The target is the N-terminal domain of a NifU-type protein from Candidatus Rokubacteria, a family associated with iron-sulfur cluster assembly.

Target sequence: MMREPDGVGEGEYPECMDLARVYLRVRRGRVVEARFQSYGCGPTIATSSAGTELITGAPLEELVELSSARVERAVGGLPEDRAHAAEVVSAAIRAAARDALGRMGRT

The starting design is a 69-residue minibinder: SKSDRYKIFAELIEVKNGRRYYDLAVFDKEKKVVVSLSDIPLGPKYVPHEEFVDLMLSGKKKELVEKLQ

Modelled complex:
């Protein structure tokens, strides 16, 4: 969990009850810190970790459309029956980036 | 998936000297027990990032649960 995040987003895969929540701290339009809470299988947890590492330093605008394929590459690939992990995490990251942009627009 | 024996909750606790440290709880659906690193007073609370990723991808979760108990 992050105190006073600049953006928060969730992704889920209800078939497995997998969840990723991503917290962003943003400065000058870039992610300076990313944290996560995640519940699921090992690959979903690993992907949450790799995904938050991937996005640290990135501009928010690039994260709004972050693909599941990019996240899958960041974790080093996934077994086919675990590809949902990348969708869960990329969805959480996209949602967090959109939330952060929305908060900035309400300045 | 629904067939997985283990469900895992994990949270990034701290980043220190470029290393990422986690807290986790493992639920064993067959035994209906939860083991959490935060519930062990003097046990290990963190797994280095690369070992954490490898463990989560490898399916060695039974070994992890046994070490936490």
């Amino acid at each position: 969990m992050m105190r006073e995040p600049d953006g928060v987003g969730e992704g889920e895969y209800p078939e497995c009850m997998d969840l990723a929540r991503v917290y962003l701290r943003v400065r000058r339009g870039r992610v300076v810190e990313a944290r996560f809470q995640s519940y699921g299988c090992g690959p979903t947890i690993a992907t949450s970790s790799a995904g938050t590492e991937l996005i640290t330093g990135a501009p928010l605008e690039e994260l709004v459309e972050l693909s599941s394929a990019r996240v899958e590459r960041a974790v080093g690939g996934l077994p086919e029956d675990r590809a949902h992990a990348a969708e869960v995490v990329s969805a959480a990251i996209r949602a967090a980036a959109r939330d952060a942009l929305g908060r900035m627009g309400r300045t | 998936s629904k067939s997985d024996r283990y469900k895992i909750f994990a949270e990034l606790i701290e980043v220190k000297n470029g290393r990422r440290y986690y807290d986790l709880a493992v639920f064993d659906k067959e035994k209906k027990v939860v083991v959490s690193l935060s519930d062990i007073p003097l046990g290990p609370k963190y797994v280095p990032h690369e070992e954490f990723v490898d463990l989560m991808l490898s399916g060695k979760k039974k070994e992890l649960v046994e070490k936490l108990q």

The site combines a target strand, running through Arg35 to Gly40, with the helix that follows it and nearby loops. The binder lays its first strand alongside the target's and brings a helix against the target's helix. All structures and outcomes here come from computation, not measurement. Each variant is compared with its parent, the best design up to that point.

What happens when Ser1Pro and Ile8Asn are made together? The binder's Ser1 only grazes the target, while Ile8 pairs its backbone with the target's Gly40 and rests on Ile45. The variant comes out behind in the prediction, with no reliable pose. Putting a polar amide against Ile45 is a plausible cause, though the proline may contribute.

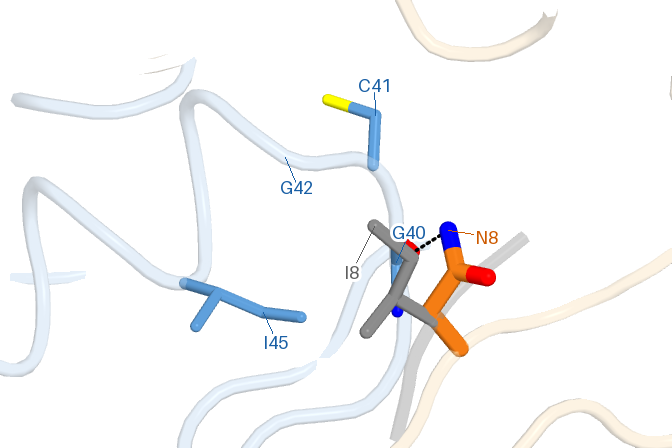
Ile8Asn near the target's Gly40 and Ile45, with the old side chain gray, the new one orange and target residues blue. Each close-up shows one of several predicted models, with close polar atoms joined by dashes; the description keeps to bonds found in a majority of the models.

The binder's Val53, in its helix, sits just within reach of the target's Ala46, Ser49 and Val75. How does Val53Leu fare? The modelled interaction is about unchanged, and the parent stays. Leucine settles against the target's Ala46 and Ala50, but the binder's Glu50 comes close to the target's Glu53, and repulsion may cancel the gain.

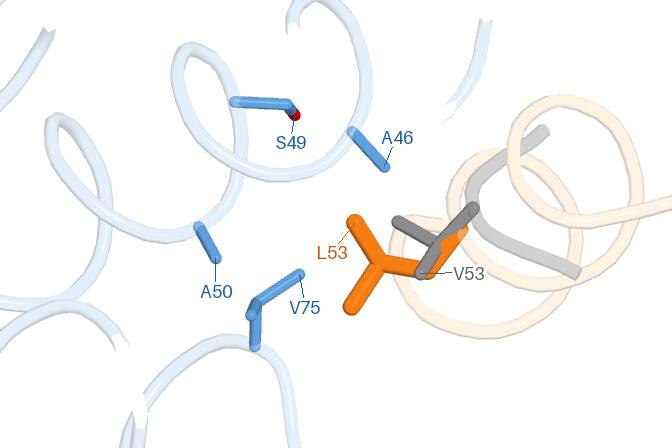
Val53Leu with the target's Ala46, Ser49, Ala50 and Val75.

What about Glu11Tyr, where the binder's glutamate hydrogen-bonds to the target's Gln37 and the backbone of Met1? It is predicted to bind worse, and no dependable pose emerges. A bulky ring may be a poor replacement for a carboxylate at this polar spot.

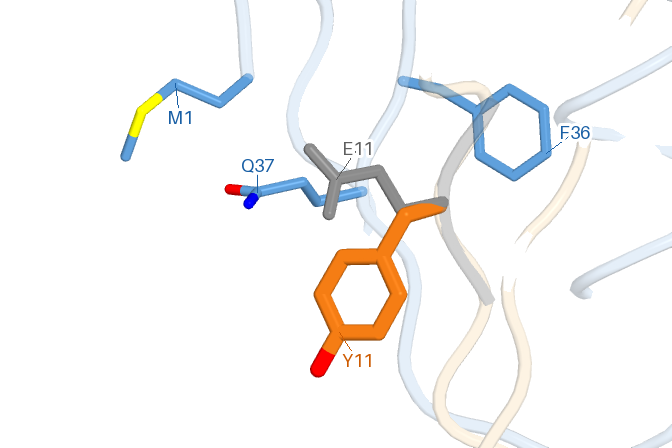
Glu11Tyr with the target's Met1, Phe36 and Gln37.

The binder's Phe9 lies on the target's Gln37 and Tyr39, and its His49 hydrogen-bonds to the target's Ser49 and Glu53. What do Phe9Tyr and His49Lys do together? The modelled interaction gets much weaker. With the pose uncertain and two substitutions at once, the cause cannot be assigned.

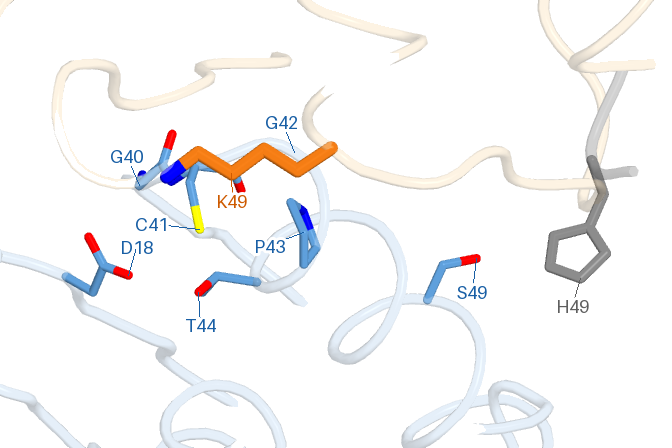
His49Lys, laid onto the parent's pose, with the target's Gly42, Pro43 and Ser49.

The binder's Lys7 forms a salt bridge with the target's Asp18, hydrogen-bonds to the backbone of Cys16 and lies across Tyr39 and Gly40. What follows from Lys7Tyr? It comes out behind in the prediction, without a trustworthy pose. Tyrosine has no positive charge to offer Asp18, which likely matters.

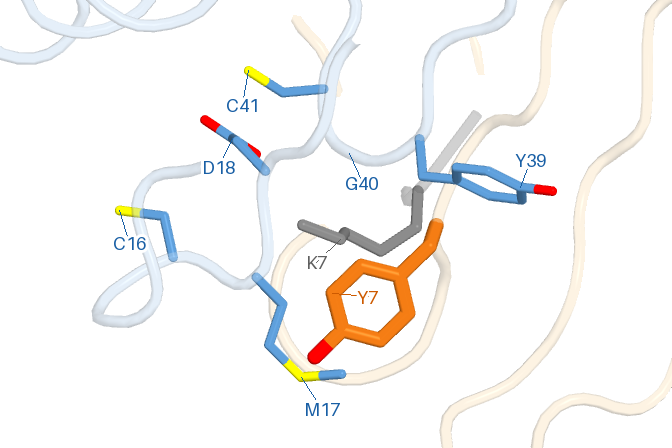
Lys7Tyr with the target's Cys16, Asp18, Tyr39 and Gly40.

How do Phe9Lys and Tyr46Val fare, given that Phe9 covers the target's Gln37 and Tyr39 while the binder's loop residue Tyr46 makes no lasting contact? This variant is predicted to bind far better and becomes the parent. The pose shifts: Val46 nestles against the target's Pro43, Val75 and Leu78, while Lys9 still lies on Tyr39, now joined by the binder's Phe27. The binder's Leu12 gives up its backbone bond to the target's Phe36. A compact nonpolar side chain seems suited to that hydrophobic patch, but neither substitution is tested alone.

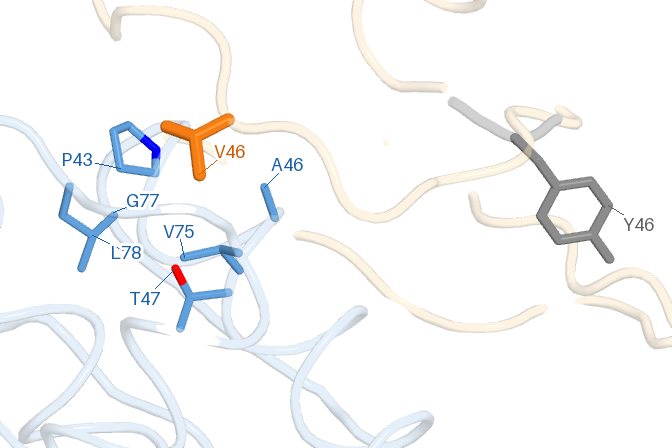
Tyr46Val, with the old binder laid onto the new pose, beside the target's Pro43, Val75 and Leu78.

The binder's Lys2 brushes the target's Glu15 and Cys16, and its Lys45 brushes Ala46. What is the effect of Lys2Ser with Lys45Gly? The modelled interaction gets weaker. Both positions remain peripheral, but the binder's Val46 leaves the target's Val75 and Leu78. Glycine may loosen the loop that presents it.

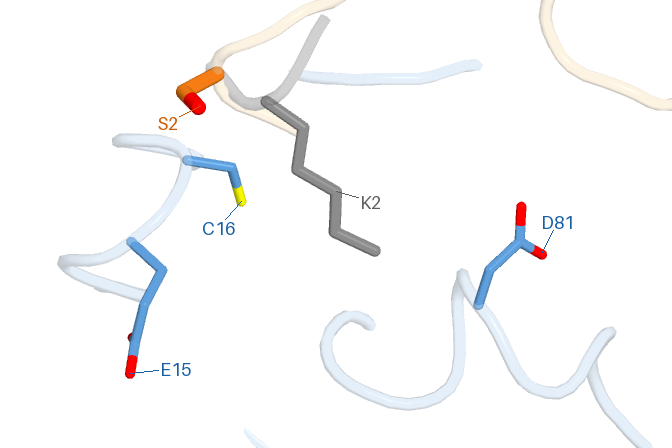
Lys2Ser with the target's Glu15, Cys16 and Asp81.

And Leu12Phe, where the binder's leucine rests against the target's Arg35? It comes out ahead in the prediction and is carried forward. Phenylalanine keeps the same partner, and its flat ring may suit arginine's long side chain and planar charged tip. Elsewhere, the binder's Gly43 backbone gains a hydrogen bond to the target's Ser49, and its Val46 reaches the target's Ala46.

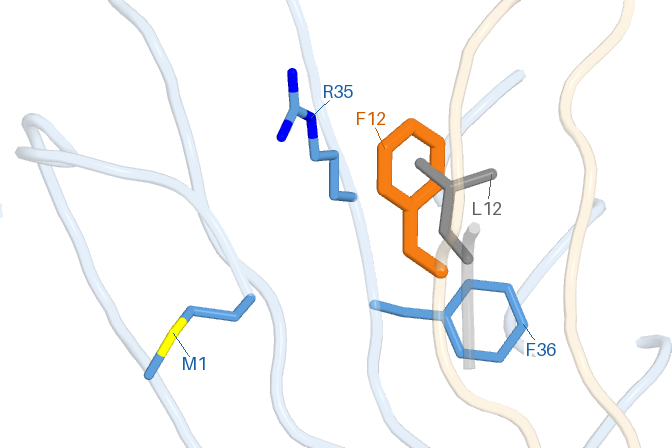
Leu12Phe with the target's Met1, Arg35 and Phe36.

The binder's Lys9 lies on the target's Tyr39, and its Arg20 hydrogen-bonds to Thr52, Thr56 and the backbone of Ala34. Where do Lys9Ser and Arg20Lys lead? The prediction is roughly level, so the parent stays. Ser9 hardly reaches the target, while Lys20 keeps the Ala34 bond and trades the threonines for a salt bridge with the target's Glu53. Gains and losses may balance.

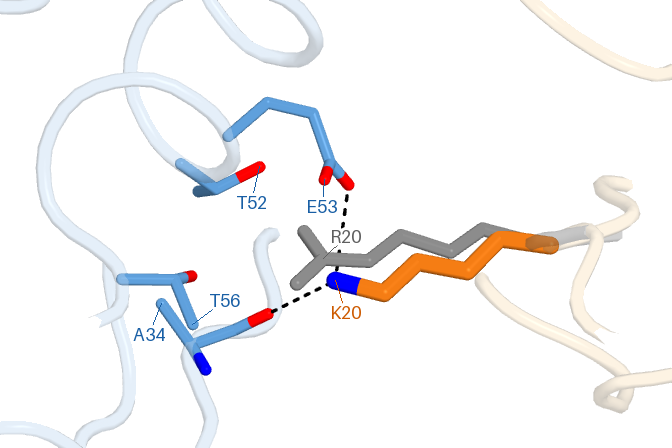
Arg20Lys with the target's Ala34, Thr52, Glu53 and Thr56.

What does Lys45Met do alone, at a binder position that only skims the target's Ala46? It is predicted to bind far worse. Methionine stays just as marginal, yet the binder's Gly43, Val46 and His49 lose contacts with the target's Ser49, Ala46 and Pro43, respectively. Lysine may support the loop's arrangement indirectly, since its own contacts do not explain the drop.

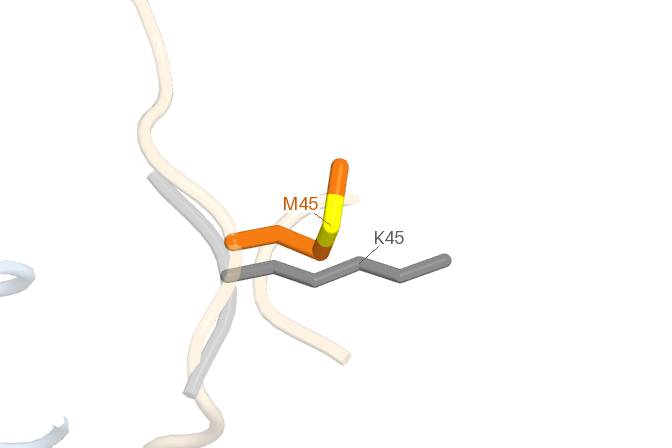
Lys45Met, with no target residue close enough to be drawn.

The binder's Arg20 bonds to the target's Ala34, Thr52 and Thr56, and its Leu42 sits on Phe36 and Ser49. How does the interface respond to Arg20Tyr with Leu42Phe? The modelled interaction gets much weaker. Tyr20 leans on the target's Glu53 without the hydrogen bonds, and Phe42 leaves Phe36 for Ile45 and Ala46. The binder's Gly43 also loses its bond to Ser49. Lost polar contacts and a crowded loop could both contribute.

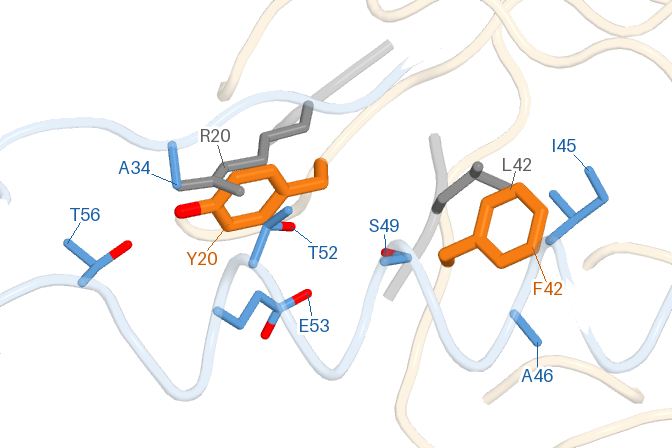
Arg20Tyr and Leu42Phe with the target's Ala34, Ile45, Ser49, Thr52 and Glu53.

What of Glu11Asn with Glu50Arg, when the binder's Glu11 hydrogen-bonds to the target's Gln37 and its Glu50 forms a salt bridge with Arg82? Predicted binding holds about steady, and the parent is kept. Asn11 preserves the Gln37 bond, while Arg50 finds no stable partner. The binder's Tyr22 gains a bond to the target's Phe36 backbone and its Phe52 meets Ile45, perhaps offsetting the lost salt bridge.

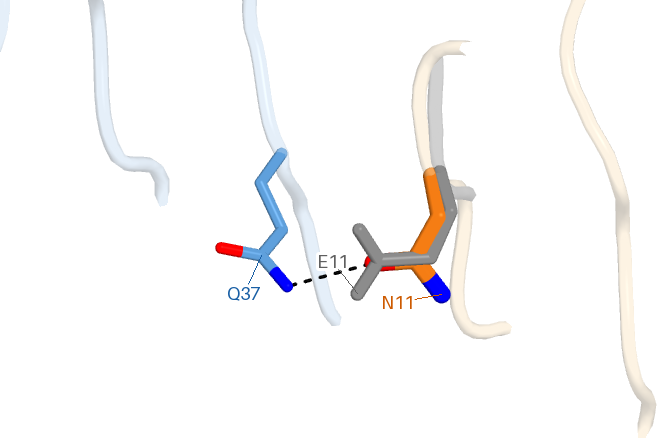
Glu11Asn with the target's Gln37.

The binder's Phe12 lies against the target's Arg35, and its Phe52 against Gly42. What comes of Phe12Met with Phe52Tyr? The pair falls far behind in the prediction. Both keep their partners, but the binder's Lys9, Ala10 and Leu42 lose their packing on the target's Tyr39, Phe36 and Ser49. Either the missing ring or the added hydroxyl might unsettle the fit.

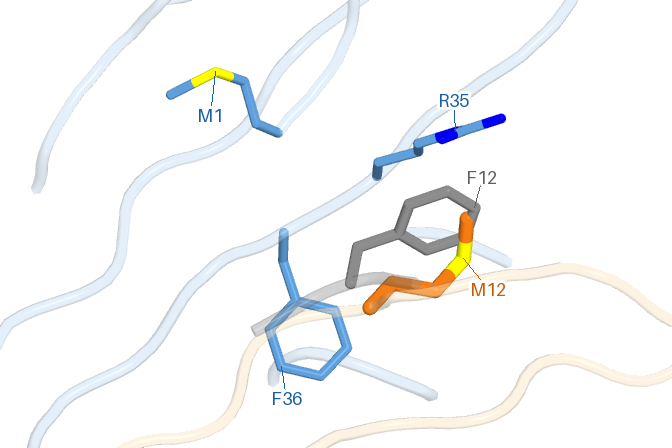
Phe12Met with the target's Met1, Arg35 and Phe36.

How do Glu11Asp and Val47Ile compare with the parent, whose Glu11 bonds to the target's Gln37 and whose Val47 grazes Pro43? The modelled interaction gets stronger, and this variant becomes the parent. Asp11 keeps the hydrogen bond, and Ile47 remains marginal. The binder's Tyr22 bonds to the target's Phe36 backbone, Pro44 meets Ala50 and Phe52 meets Ile45, although Val46 leaves Leu78. The gain may come from a subtle reseating that cannot be credited to either substitution alone.

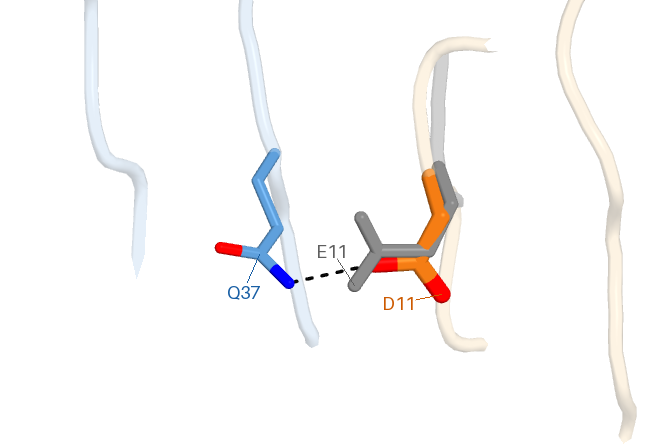
Glu11Asp with the target's Gln37.

The binder's Ala10 pairs its backbone with the target's Ser38 and touches Phe36 and Ile45, while its Pro44 rests on Ala50 and Glu53. What happens with Ala10Ile and Pro44Ala? The variant is predicted to bind far worse, and its pose is unresolved. Isoleucine may be too large for that space, or the loop may need proline's rigidity.

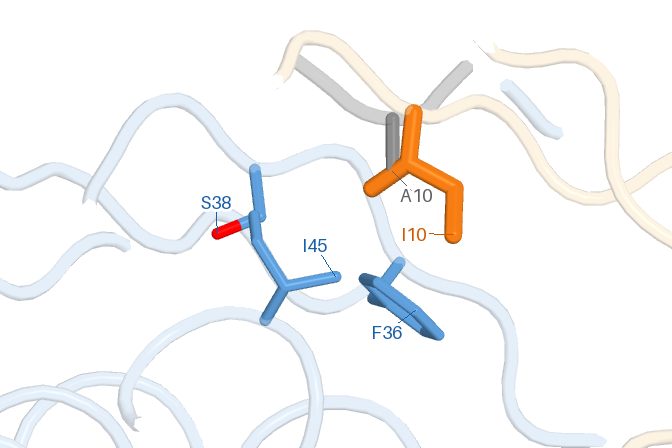
Ala10Ile with the target's Phe36, Ser38 and Ile45.

How does Lys7Tyr behave in the present parent, where Lys7 still engages the target's Cys16, Asp18, Tyr39 and Gly40? It comes out far behind in the prediction. Tyrosine retains only the Gly40 contact, and the binder's Glu50 also loses its salt bridge to the target's Arg82. Two setbacks in different backgrounds suggest that lysine's charge and reach matter here.

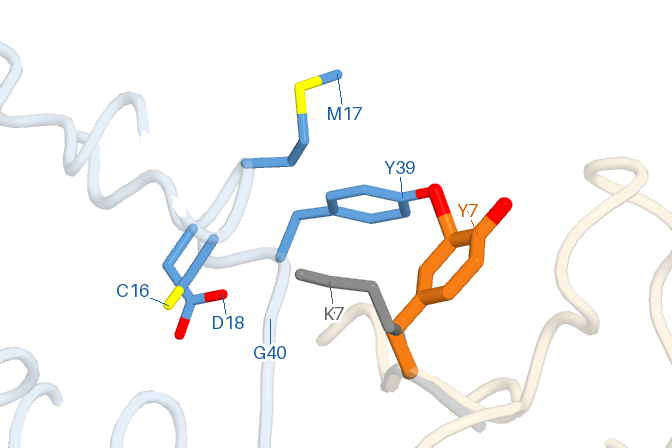
Lys7Tyr with the target's Cys16, Asp18, Tyr39 and Gly40.

The binder's Phe52 covers the target's Gly42 and Ile45. What does Phe52Thr bring? The modelled interaction gets weaker. Threonine scarcely reaches Gly42 and no longer meets Ile45, so it is probably too small to cover the start of the target's helix.

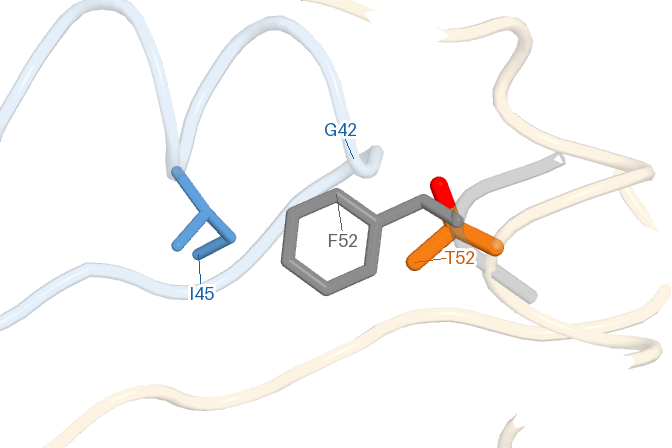
Phe52Thr with the target's Gly42 and Ile45.

The best design overall carries Phe9Lys, Glu11Asp, Leu12Phe, Tyr46Val and Val47Ile. It is predicted to bind far better than the start, with a confidently modelled interface.

Final sequence: SKSDRYKIKADFIEVKNGRRYYDLAVFDKEKKVVVSLSDIPLGPKVIPHEEFVDLMLSGKKKELVEKLQ

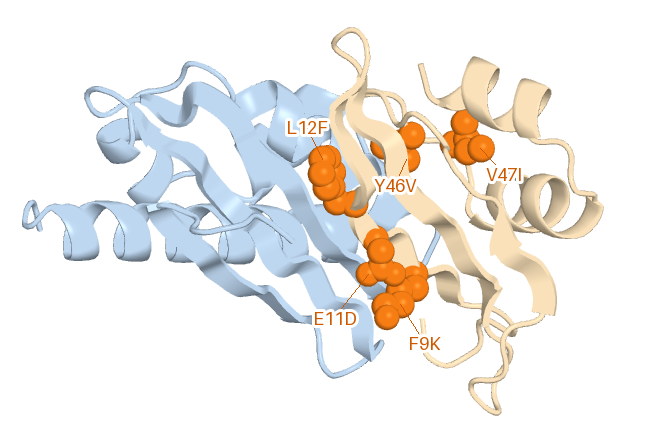
The final complex, with the target pale blue, the binder pale orange and the side chains that differ from the start as orange spheres.

The predictions favor a binder whose first strand pairs with the target's Ser38 and Gly40. Along that strand they favor lysine at position 7 for the target's Asp18, a short polar side chain at 11 for Gln37 and phenylalanine at 12 against Arg35. Less certainly, since these were changed only in pairs, they favor a nonpolar residue at 8 and a small one at 10, both facing the target's Ile45.

Against the target's helix, the favored binder has a loop with Leu42, Gly43, Pro44 and a compact Val46, the last reaching the target's Pro43 and Val75, and then Phe52 covering Gly42 and Ile45. The predictions argue against tyrosine at binder positions 7 or 11, shrinking Phe52, and replacing Lys45, which seems to matter despite hardly touching the target.